Student: The target is a bacterial PIN domain-containing protein: MSYLVDTNILLRLVQKSSPMHVDTQRAIFLLKQQGELLYIIPQNIIEFWAVCTRPINSNGLGISISEAVKTSEQLKKIFILQLDTPGIFGEWESLIVQYQVMGKKVHDTRLVAAMATHKITHLLTFNVDDFQRFSEIIVVDPRTLTS

The starting nanobody, numbered sequentially: EVQLQASGGGLVQAGGSLRLSCAASGRTSGIAAMAWFRQAPGKEREFVTAIVWRLGVTSYTDSVKGRFTISRDNAKNTVYLEMNSLKPEDTAVYYCATLIGTLRGPFPSPESFNYWGQGTQVTVSS

Modelled complex:
Amino acid sequence: MSYLVDTNILLRLVQKSSPMHVDTQRAIFLLKQQGELLYIIPQNIIEFWAVCTRPINSNGLGISISEAVKTSEQLKKIFILQLDTPGIFGEWESLIVQYQVMGKKVHDTRLVAAMATHKITHLLTFNVDDFQRFSEIIVVDPRTLTS
Amino acid sequence: EVQLQASGGGLVQAGGSLRLSCAASGRTSGIAAMAWFRQAPGKEREFVTAIVWRLGVTSYTDSVKGRFTISRDNAKNTVYLEMNSLKPEDTAVYYCATLIGTLRGPFPSPESFNYWGQGTQVTVSS
């Protein structure tokens, strides 16, 4: 089985002051020790970059471009980047109709479309409620991964 | 709110084959995965195989790889287990299980599955 690592996991992994940082580190460690493959997609890196470089007073991390480059390269060493393929957009169109998805939730649906196309079965995320409707995937909260 | 009915067990000689089925009924929308577990006398229930429902991705415990095949019929909400080259150590009660909602604990541990069938006995004679 394989895991996609959601953007909020990436943020908590690099944000050492976050109260969720320890849960994040433990979840990634346990999954790697179990031999699980941990993936990211371009959408995750793009969203990570947007939050990282956004000002702190606008709910971002306020980091410089050079820091964002370094951090993104480190994430690509930890996780396997699965690039987009032509079929993802068509899968996304099918899913938004099937689940009648509206507004900003269409971005979460694109992540599910990428998972379905790549045959990635599990999503590691703190935003469990946002993904529970999608029966294509198994949603995993880092806090429920106990040894 | 989901009921699982397993069937197809029986007595078979070593080297033989059996096919198990498990039909899900009730509120079956939202099934994320279905799995087979087994429990031999005096042992803990152990994972055998699983299928991610919509994607069709399969996983097998090492002792059954190459001998057992899981498949599904989405229209019937039914999962199958084709068991070939059966060994006496495959003797157990076989349980089907389903995962609906969020994974709780390591996949594929028994605690991660919400609904369970009654089981069907498989006996492999030497």
């Amino acid at each position: 089985m394989s895991y996609l690592v959601d953007t909020n996991i990436l943020l908590r992994l690099v944000q050492k002051s976050s109260p969720m940082h320890v849960d994040t580190q433990r979840a990634i460690f346990l999954l790697k020790q179990q031999g699980e493959l941990l993936y990211i997609i371009p959408q995750n890196i793009i969203e990570f970059w947007a939050v990282c470089t956004r000002p702190i007073n606008s709910n971002g991390l306020g980091i410089s471009i050079s820091e964002a480059v370094k951090t993104s390269e480190q994430l690509k060493k930890i996780f396997i980047l699965q690039l987009d393929t032509p079929g993802i957009f068509g899968e996304w169109e099918s899913l938004i109709v099937q689940y009648q998805v509206m507004g900003k939730k269409v971005h979460d649906t694109r992540l599910v479309a990428a998972m379905a196309t790549h045959k990635i079965t599990h999503l590691l995320t703190f935003n469990v409620d946002d993904f529970q409707r999608f029966s294509e995937i198994i949603v995993v909260d880092p806090r429920t991964l106990t040894s | 709110e989901v009921q699982l009915q397993a069937s197809g067990g029986g007595l078979v000689q070593a080297g033989g084959s059996l096919r198990l089925s498990c039909a899900a009924s009730g509120r079956t929308s939202g099934i994320a995965a279905m799995a087979w577990f087994r429990q031999a006398p005096g042992k803990e229930r152990e994972f055998v195989t699983a299928i991610v429902w919509r994607l069709g991705v399969t996983s097998y415990t090492d002792s059954v790889k190459g001998r057992f095949t899981i498949s599904r019929d989405n229209a019937k909400n039914t999962v199958y287990l084709e068991m070939n080259s059966l060994k006496p150590e495959d003797t157990a009660v076989y349980y089907c299980a389903t995962l609906i909602g969020t994974l709780r604990g390591p996949f594929p541990s028994p605690e991660s599955f919400n609904y369970w069938g009654q089981g069907t006995q498989v006996t492999v004679s030497s």

Tutor: Every structure and outcome here is a computed prediction, not a measurement.

Student: How does V52A+L103R bind compared with the starting design?

Tutor: Far more weakly, by prediction. Originally, the binder's Val52 in CDR2 rests against the target's Met1 and Thr121. Its Leu103 in CDR3 lies against target Val140, pairs backbones with Val139 and makes a backbone hydrogen bond to Thr144. The variant cannot be placed reliably. Either shrinking Val52 or putting charge beside a hydrophobic strand could be responsible.

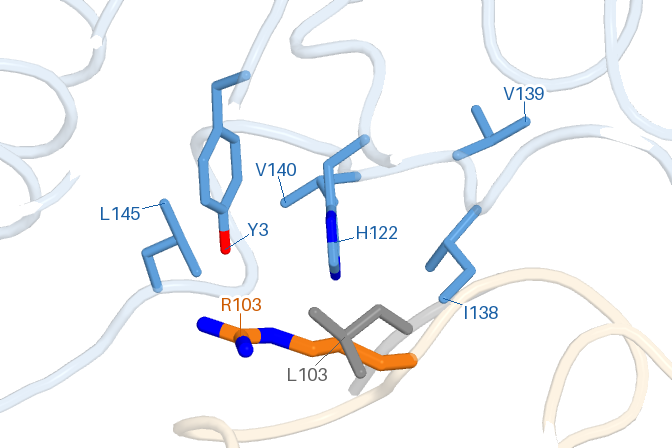
L103R overlaid on the starting pose near target Ile138, Val139 and Val140, with the old side chain gray, the new one orange and target residues blue. These views use one predicted model apiece and draw its polar contacts as dashes; only those that persist from model to model count as bonds in the text.

Student: Is L103F a gain or a loss?

Tutor: Seemingly a large loss, with no dependable binding mode predicted. Phenylalanine keeps the position hydrophobic, so that property alone is insufficient. Perhaps the rigid ring cannot fit beside target Val140 while the backbone stays paired with Val139.

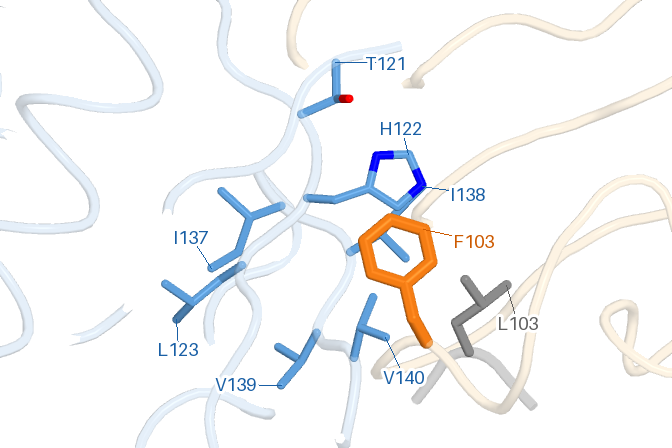
L103F overlaid on the starting pose near target His122, Ile138 and Val140.

Student: What's the verdict on L99F?

Tutor: Unfavorable: much weaker predicted binding. The binder's Leu99, in CDR3, meets the target's Ile138 in an aliphatic contact. With phenylalanine the arrangement becomes uncertain, possibly because the larger ring crowds that contact or reshapes the loop.

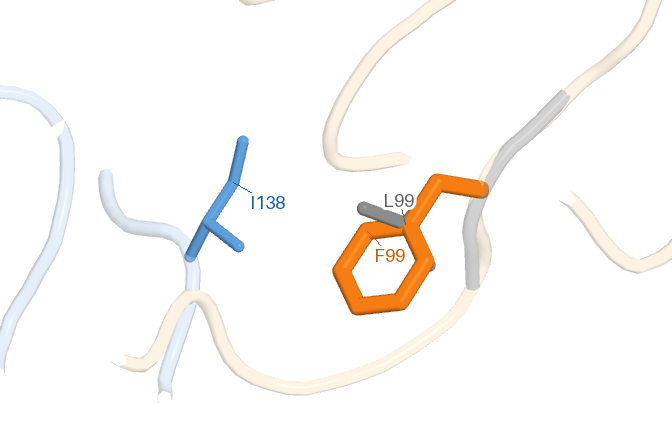
L99F overlaid on the starting pose beside target Ile138.

Student: Would you keep R54Y or drop it?

Tutor: Drop it; predicted binding suffers badly. The binder's Arg54, in CDR2, lies along a target loop, hydrogen bonding to Ser135 and forming a salt bridge with Glu136. The tyrosine variant finds no convincing placement. Tyrosine can donate a hydrogen bond, but it lacks the positive charge and flexibility that probably suit this acidic spot.

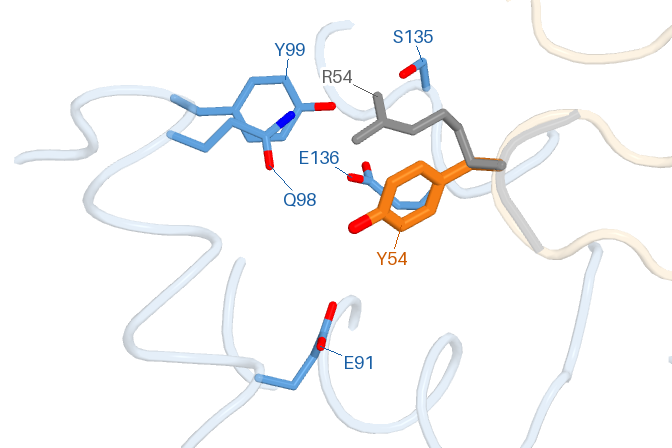
R54Y overlaid on the starting pose near target Tyr99, Ser135 and Glu136.

Student: What would you expect from G30A+L99S?

Tutor: Expect far weaker binding, with no trustworthy model of the complex. The binder's Gly30, in CDR1, only grazes target Ser135, while Leu99 covers target Ile138. Small, polar serine would give up that cover. Given the phenylalanine result, position 99 may need leucine's size and shape, though alanine could also be straining CDR1.

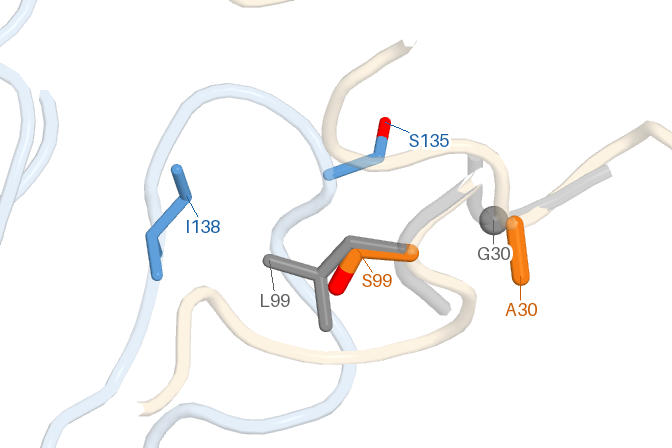
G30A+L99S overlaid on the starting pose near target Ser135 and Ile138.

Student: How does R104I compare with the incumbent?

Tutor: It is predicted to bind far more weakly, and its position on the target is unresolved. The binder's Arg104 merely brushes target Thr144, so the contacts don't explain this. A hydrophobic, beta-branched residue might disturb the shape of CDR3, but that is a guess.

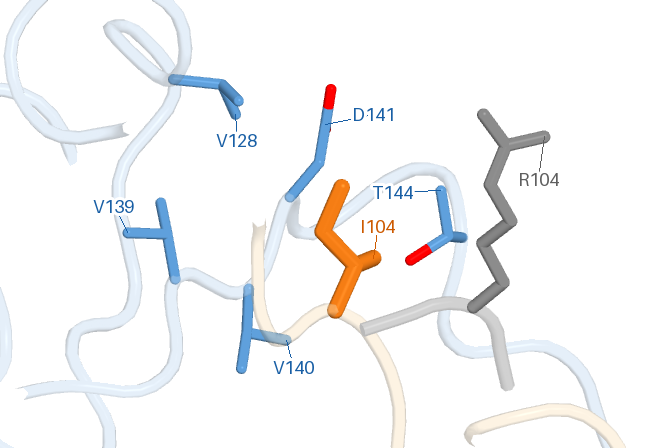
R104I overlaid on the starting pose near target Asp141 and Thr144.

Student: Is L55Q+L103F a gain or a loss?

Tutor: A large predicted loss, without a settled placement. The binder's Leu55, in CDR2, nestles against target Ala116, Thr121 and Glu136, with a backbone hydrogen bond to Lys119. Glutamine would make that packing more polar. However, L103F alone already does comparable damage, so we cannot judge the glutamine.

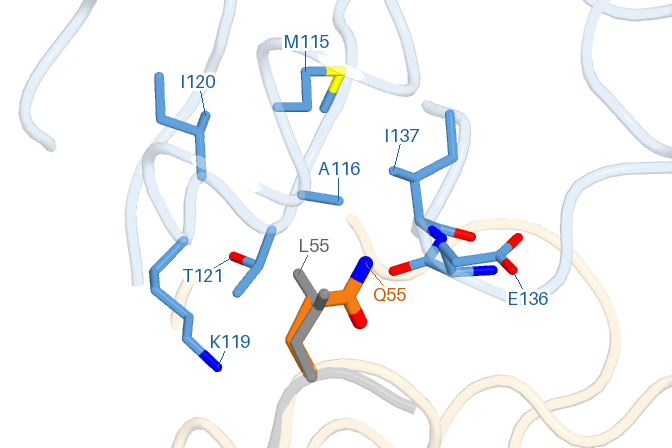
L55Q overlaid on the starting pose near target Ala116, Lys119 and Thr121.

Student: What's the verdict on L103E?

Tutor: Strongly unfavorable in the prediction, which yields no reliable complex. Glutamate would bring a charge to where the binder's leucine meets target Val140. Charged and aromatic replacements have both fared poorly, suggesting that a snug aliphatic side chain supports the backbone pairing with target Val139.

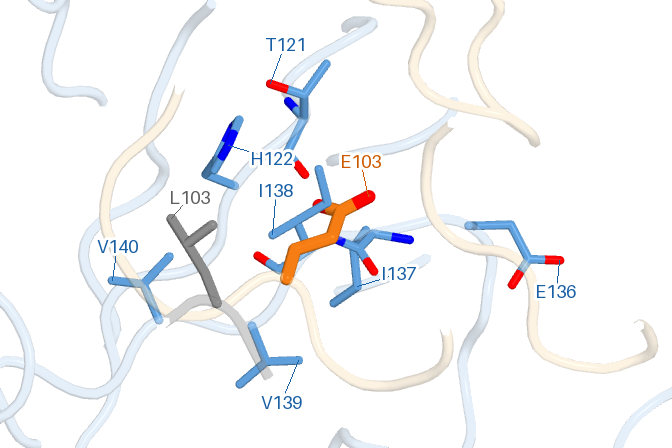
L103E overlaid on the starting pose near target Ile138, Val139 and Val140.

Student: Would you keep R54K or drop it?

Tutor: Keep it; predicted binding improves, making this the incumbent. The binder's Lys54 retains arginine's hydrogen bond to target Ser135, its salt bridge with Glu136 and its packing against both. It adds a hydrogen bond to target Tyr99. The compact charged tip plausibly fits among these partners better than arginine's broad one.

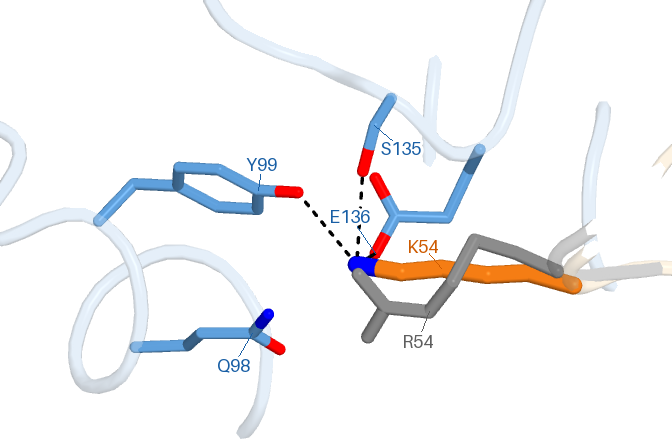
R54K among target Gln98, Tyr99, Ser135 and Glu136.

Student: What would you expect from S59R+R104K?

Tutor: Stronger binding, probably, and both changes join the incumbent. The binder's Ser59, in CDR2, touches target Met1. Arginine keeps that contact and reaches target Glu36 to form a salt bridge, while binder Val57 also gains contact with Met1. Lys104, like the arginine before it, just skims target Thr144. The salt bridge is the likeliest explanation, although neither change is tried alone.

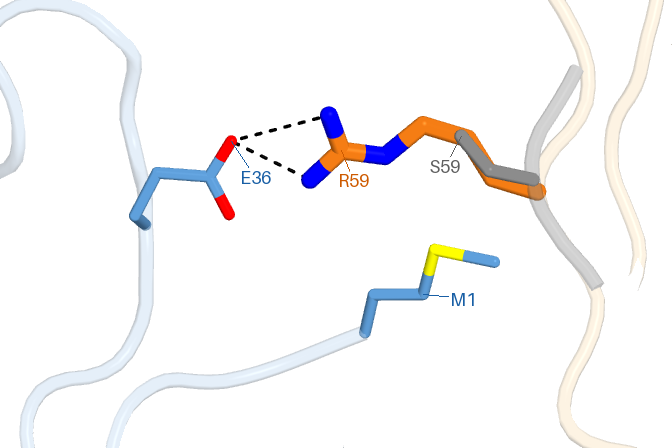
S59R beside target Met1 and Glu36.

Student: How does G101D+G105A compare with the incumbent?

Tutor: It binds far more weakly in the prediction. Both changes are in CDR3. The binder's Gly101 has a faint contact with target Val139, whereas aspartate holds no lasting contact. Position 105 stays marginally in touch with target Thr144 and Leu145. Such small differences don't explain the loss. Glycine allows unusual backbone angles, so replacing either might distort the loop around binder Leu103.

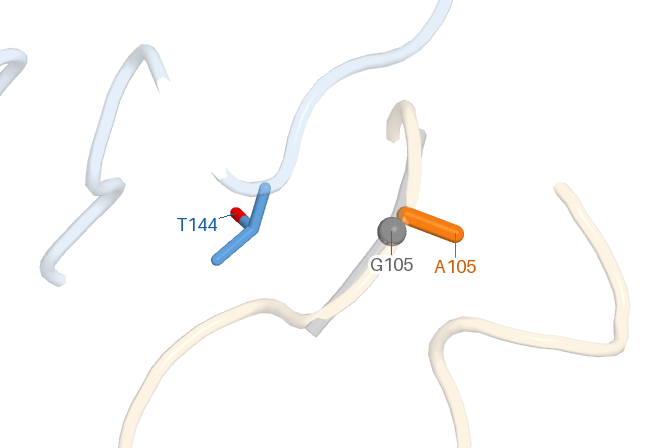
G105A beside target Thr144.

Student: Is V52F+L55I a gain or a loss?

Tutor: Apparently a large loss; the modelled binder has no secure placement. Its Val52 and Leu55 both lean on target Thr121, with Met1 and Ala116 as their other packing partners. Phenylalanine adds bulk and isoleucine moves the branch nearer the backbone. Either could spoil a close fit, despite preserving hydrophobicity.

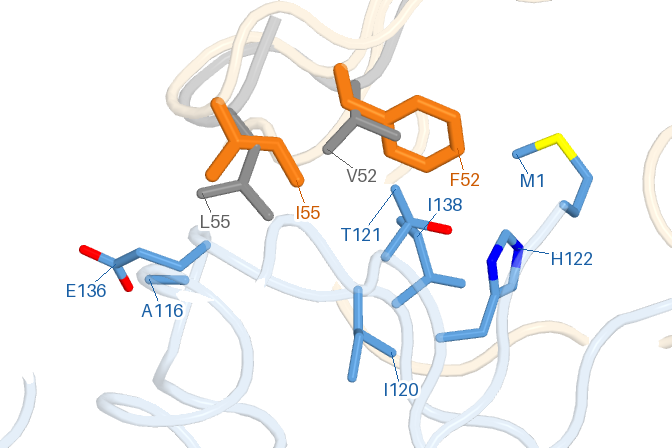
V52F+L55I near target Met1, Ala116 and Thr121.

Student: What's the verdict on T58S?

Tutor: Indifferent: no real change in predicted binding, so the incumbent keeps Thr58. Either residue at this CDR2 position makes only glancing contact with target Met1. Threonine's extra methyl group seems to contribute little.

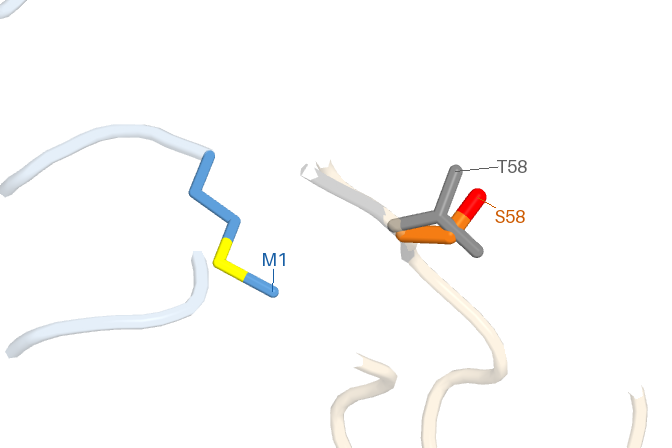
T58S beside target Met1.

Student: Would you keep K54I+F107W or drop it?

Tutor: Drop it; predicted binding weakens. The binder's Ile54 still lies against target Ser135 and Glu136, but loses the salt bridge and the hydrogen bonds to Tyr99 and Ser135. In CDR3, Trp107 meets the same target residues as phenylalanine: Met1, His122 and Ile138. Binder Val57 also loses Met1. The missing polar bonds are the likelier cause, consistent with R54Y, but tryptophan may share the blame.

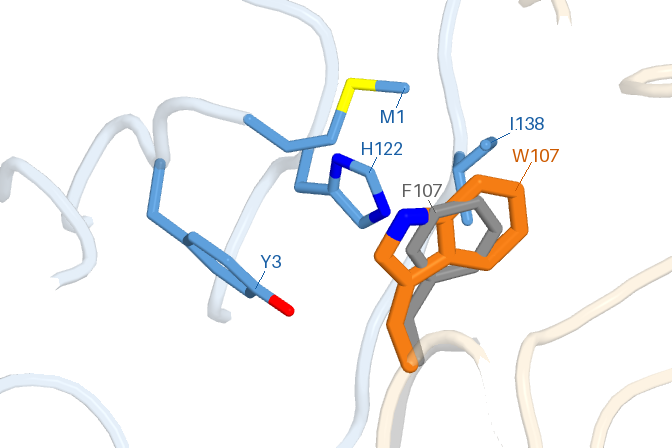
F107W among target Met1, Tyr3, His122 and Ile138.

Student: What would you expect from A32K+P106F?

Tutor: Expect stronger binding; this becomes the incumbent. The binder's Ala32, in CDR1, hardly reaches the target. Lysine lies against target Ser135 and hydrogen bonds to the backbone of Gln132, Phe134 and Ile137, whose carbonyl oxygens suit a positive tip. In CDR3, Pro106 sits loosely near target Gln34, Leu145 and Thr146, whereas phenylalanine settles against Leu30, Leu31, Gln34 and Leu145, a largely hydrophobic patch.

The backbone hydrogen bond to target Thr144 passes from binder Leu103 to Gly105, and Lys54 loses its bond to target Tyr99. Both new side chains look useful, but their contributions cannot be separated.

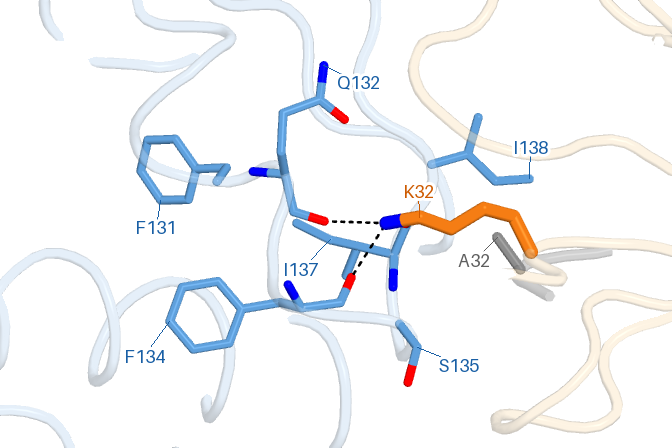
A32K near target Gln132, Phe134, Ser135 and Ile137.

Student: How does G105A+F106V compare with the incumbent?

Tutor: It is predicted to bind about as well, so the incumbent stays. The binder's Val106 reaches the same leucines and glutamine as phenylalanine, suggesting that a ring is unnecessary. Ala105 lacks glycine's bond to target Thr144, but binder Val106 and Lys104 gain backbone hydrogen bonds with Thr146. Meanwhile, binder Lys32, Thr102 and Leu103 lose packing against target Ser135, Val128 and Ile138, respectively. The gains and losses may cancel.

Tolerance of Ala105 here points toward G101D as the trouble in the earlier pair, though the surrounding loop now differs.

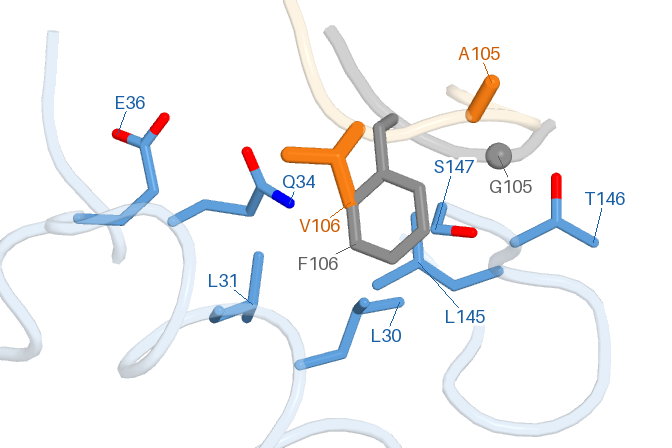
G105A+F106V near target Leu30, Leu31, Gln34, Leu145 and Thr146.

Student: Which design is best overall?

Tutor: The one carrying A32K+R54K+S59R+R104K+P106F. Its modelled interface is confident, and its predicted binding is far better than the starting design's.

Its sequence is: EVQLQASGGGLVQAGGSLRLSCAASGRTSGIKAMAWFRQAPGKEREFVTAIVWKLGVTRYTDSVKGRFTISRDNAKNTVYLEMNSLKPEDTAVYYCATLIGTLKGFFPSPESFNYWGQGTQVTVSS

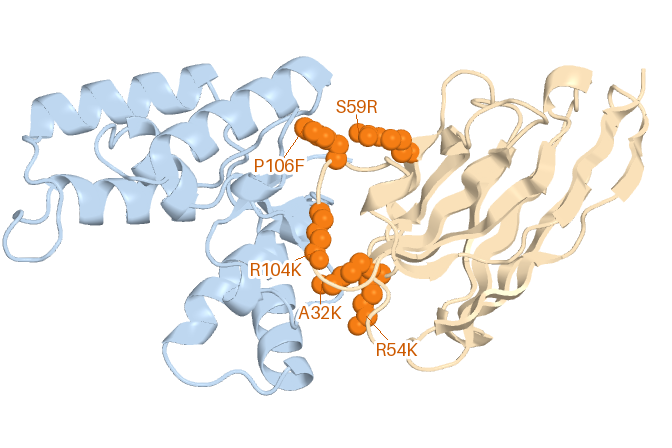
The final complex, with the target pale blue, the binder pale orange and side chains that differ from the start as orange spheres.

Student: What does this target want from a binder?

Tutor: The predictions favor a closely fitted hydrophobic center. Binder Leu99 and Leu103 cover target Ile138, and Leu103 also meets Val140 and pairs backbones with Val139. Binder Val52, Leu55 and Val57 gather around target Thr121, while Phe107 lies against Met1 and His122, and Thr102 hydrogen bonds to Gln132. A hydrophobic residue at binder position 106, phenylalanine or perhaps valine, suits the patch formed by target Leu30, Leu31 and Leu145.

Around that center, they favor long, positive binder side chains: Lys32 for the backbone of the target's loop around Phe134, Arg59 for target Glu36, and Lys54 for target Ser135 and Glu136, although that last salt bridge is not evident in the final model. Of these, only Lys54 is shown to help by itself.

They disfavor aromatic rings at binder positions 99 and 103, charge at 103, loss of the positive charge at 54, and isoleucine at 104. With less certainty, since the evidence comes from paired changes, they also argue against reshaping Val52 or Leu55, shrinking Leu99 and replacing Gly101.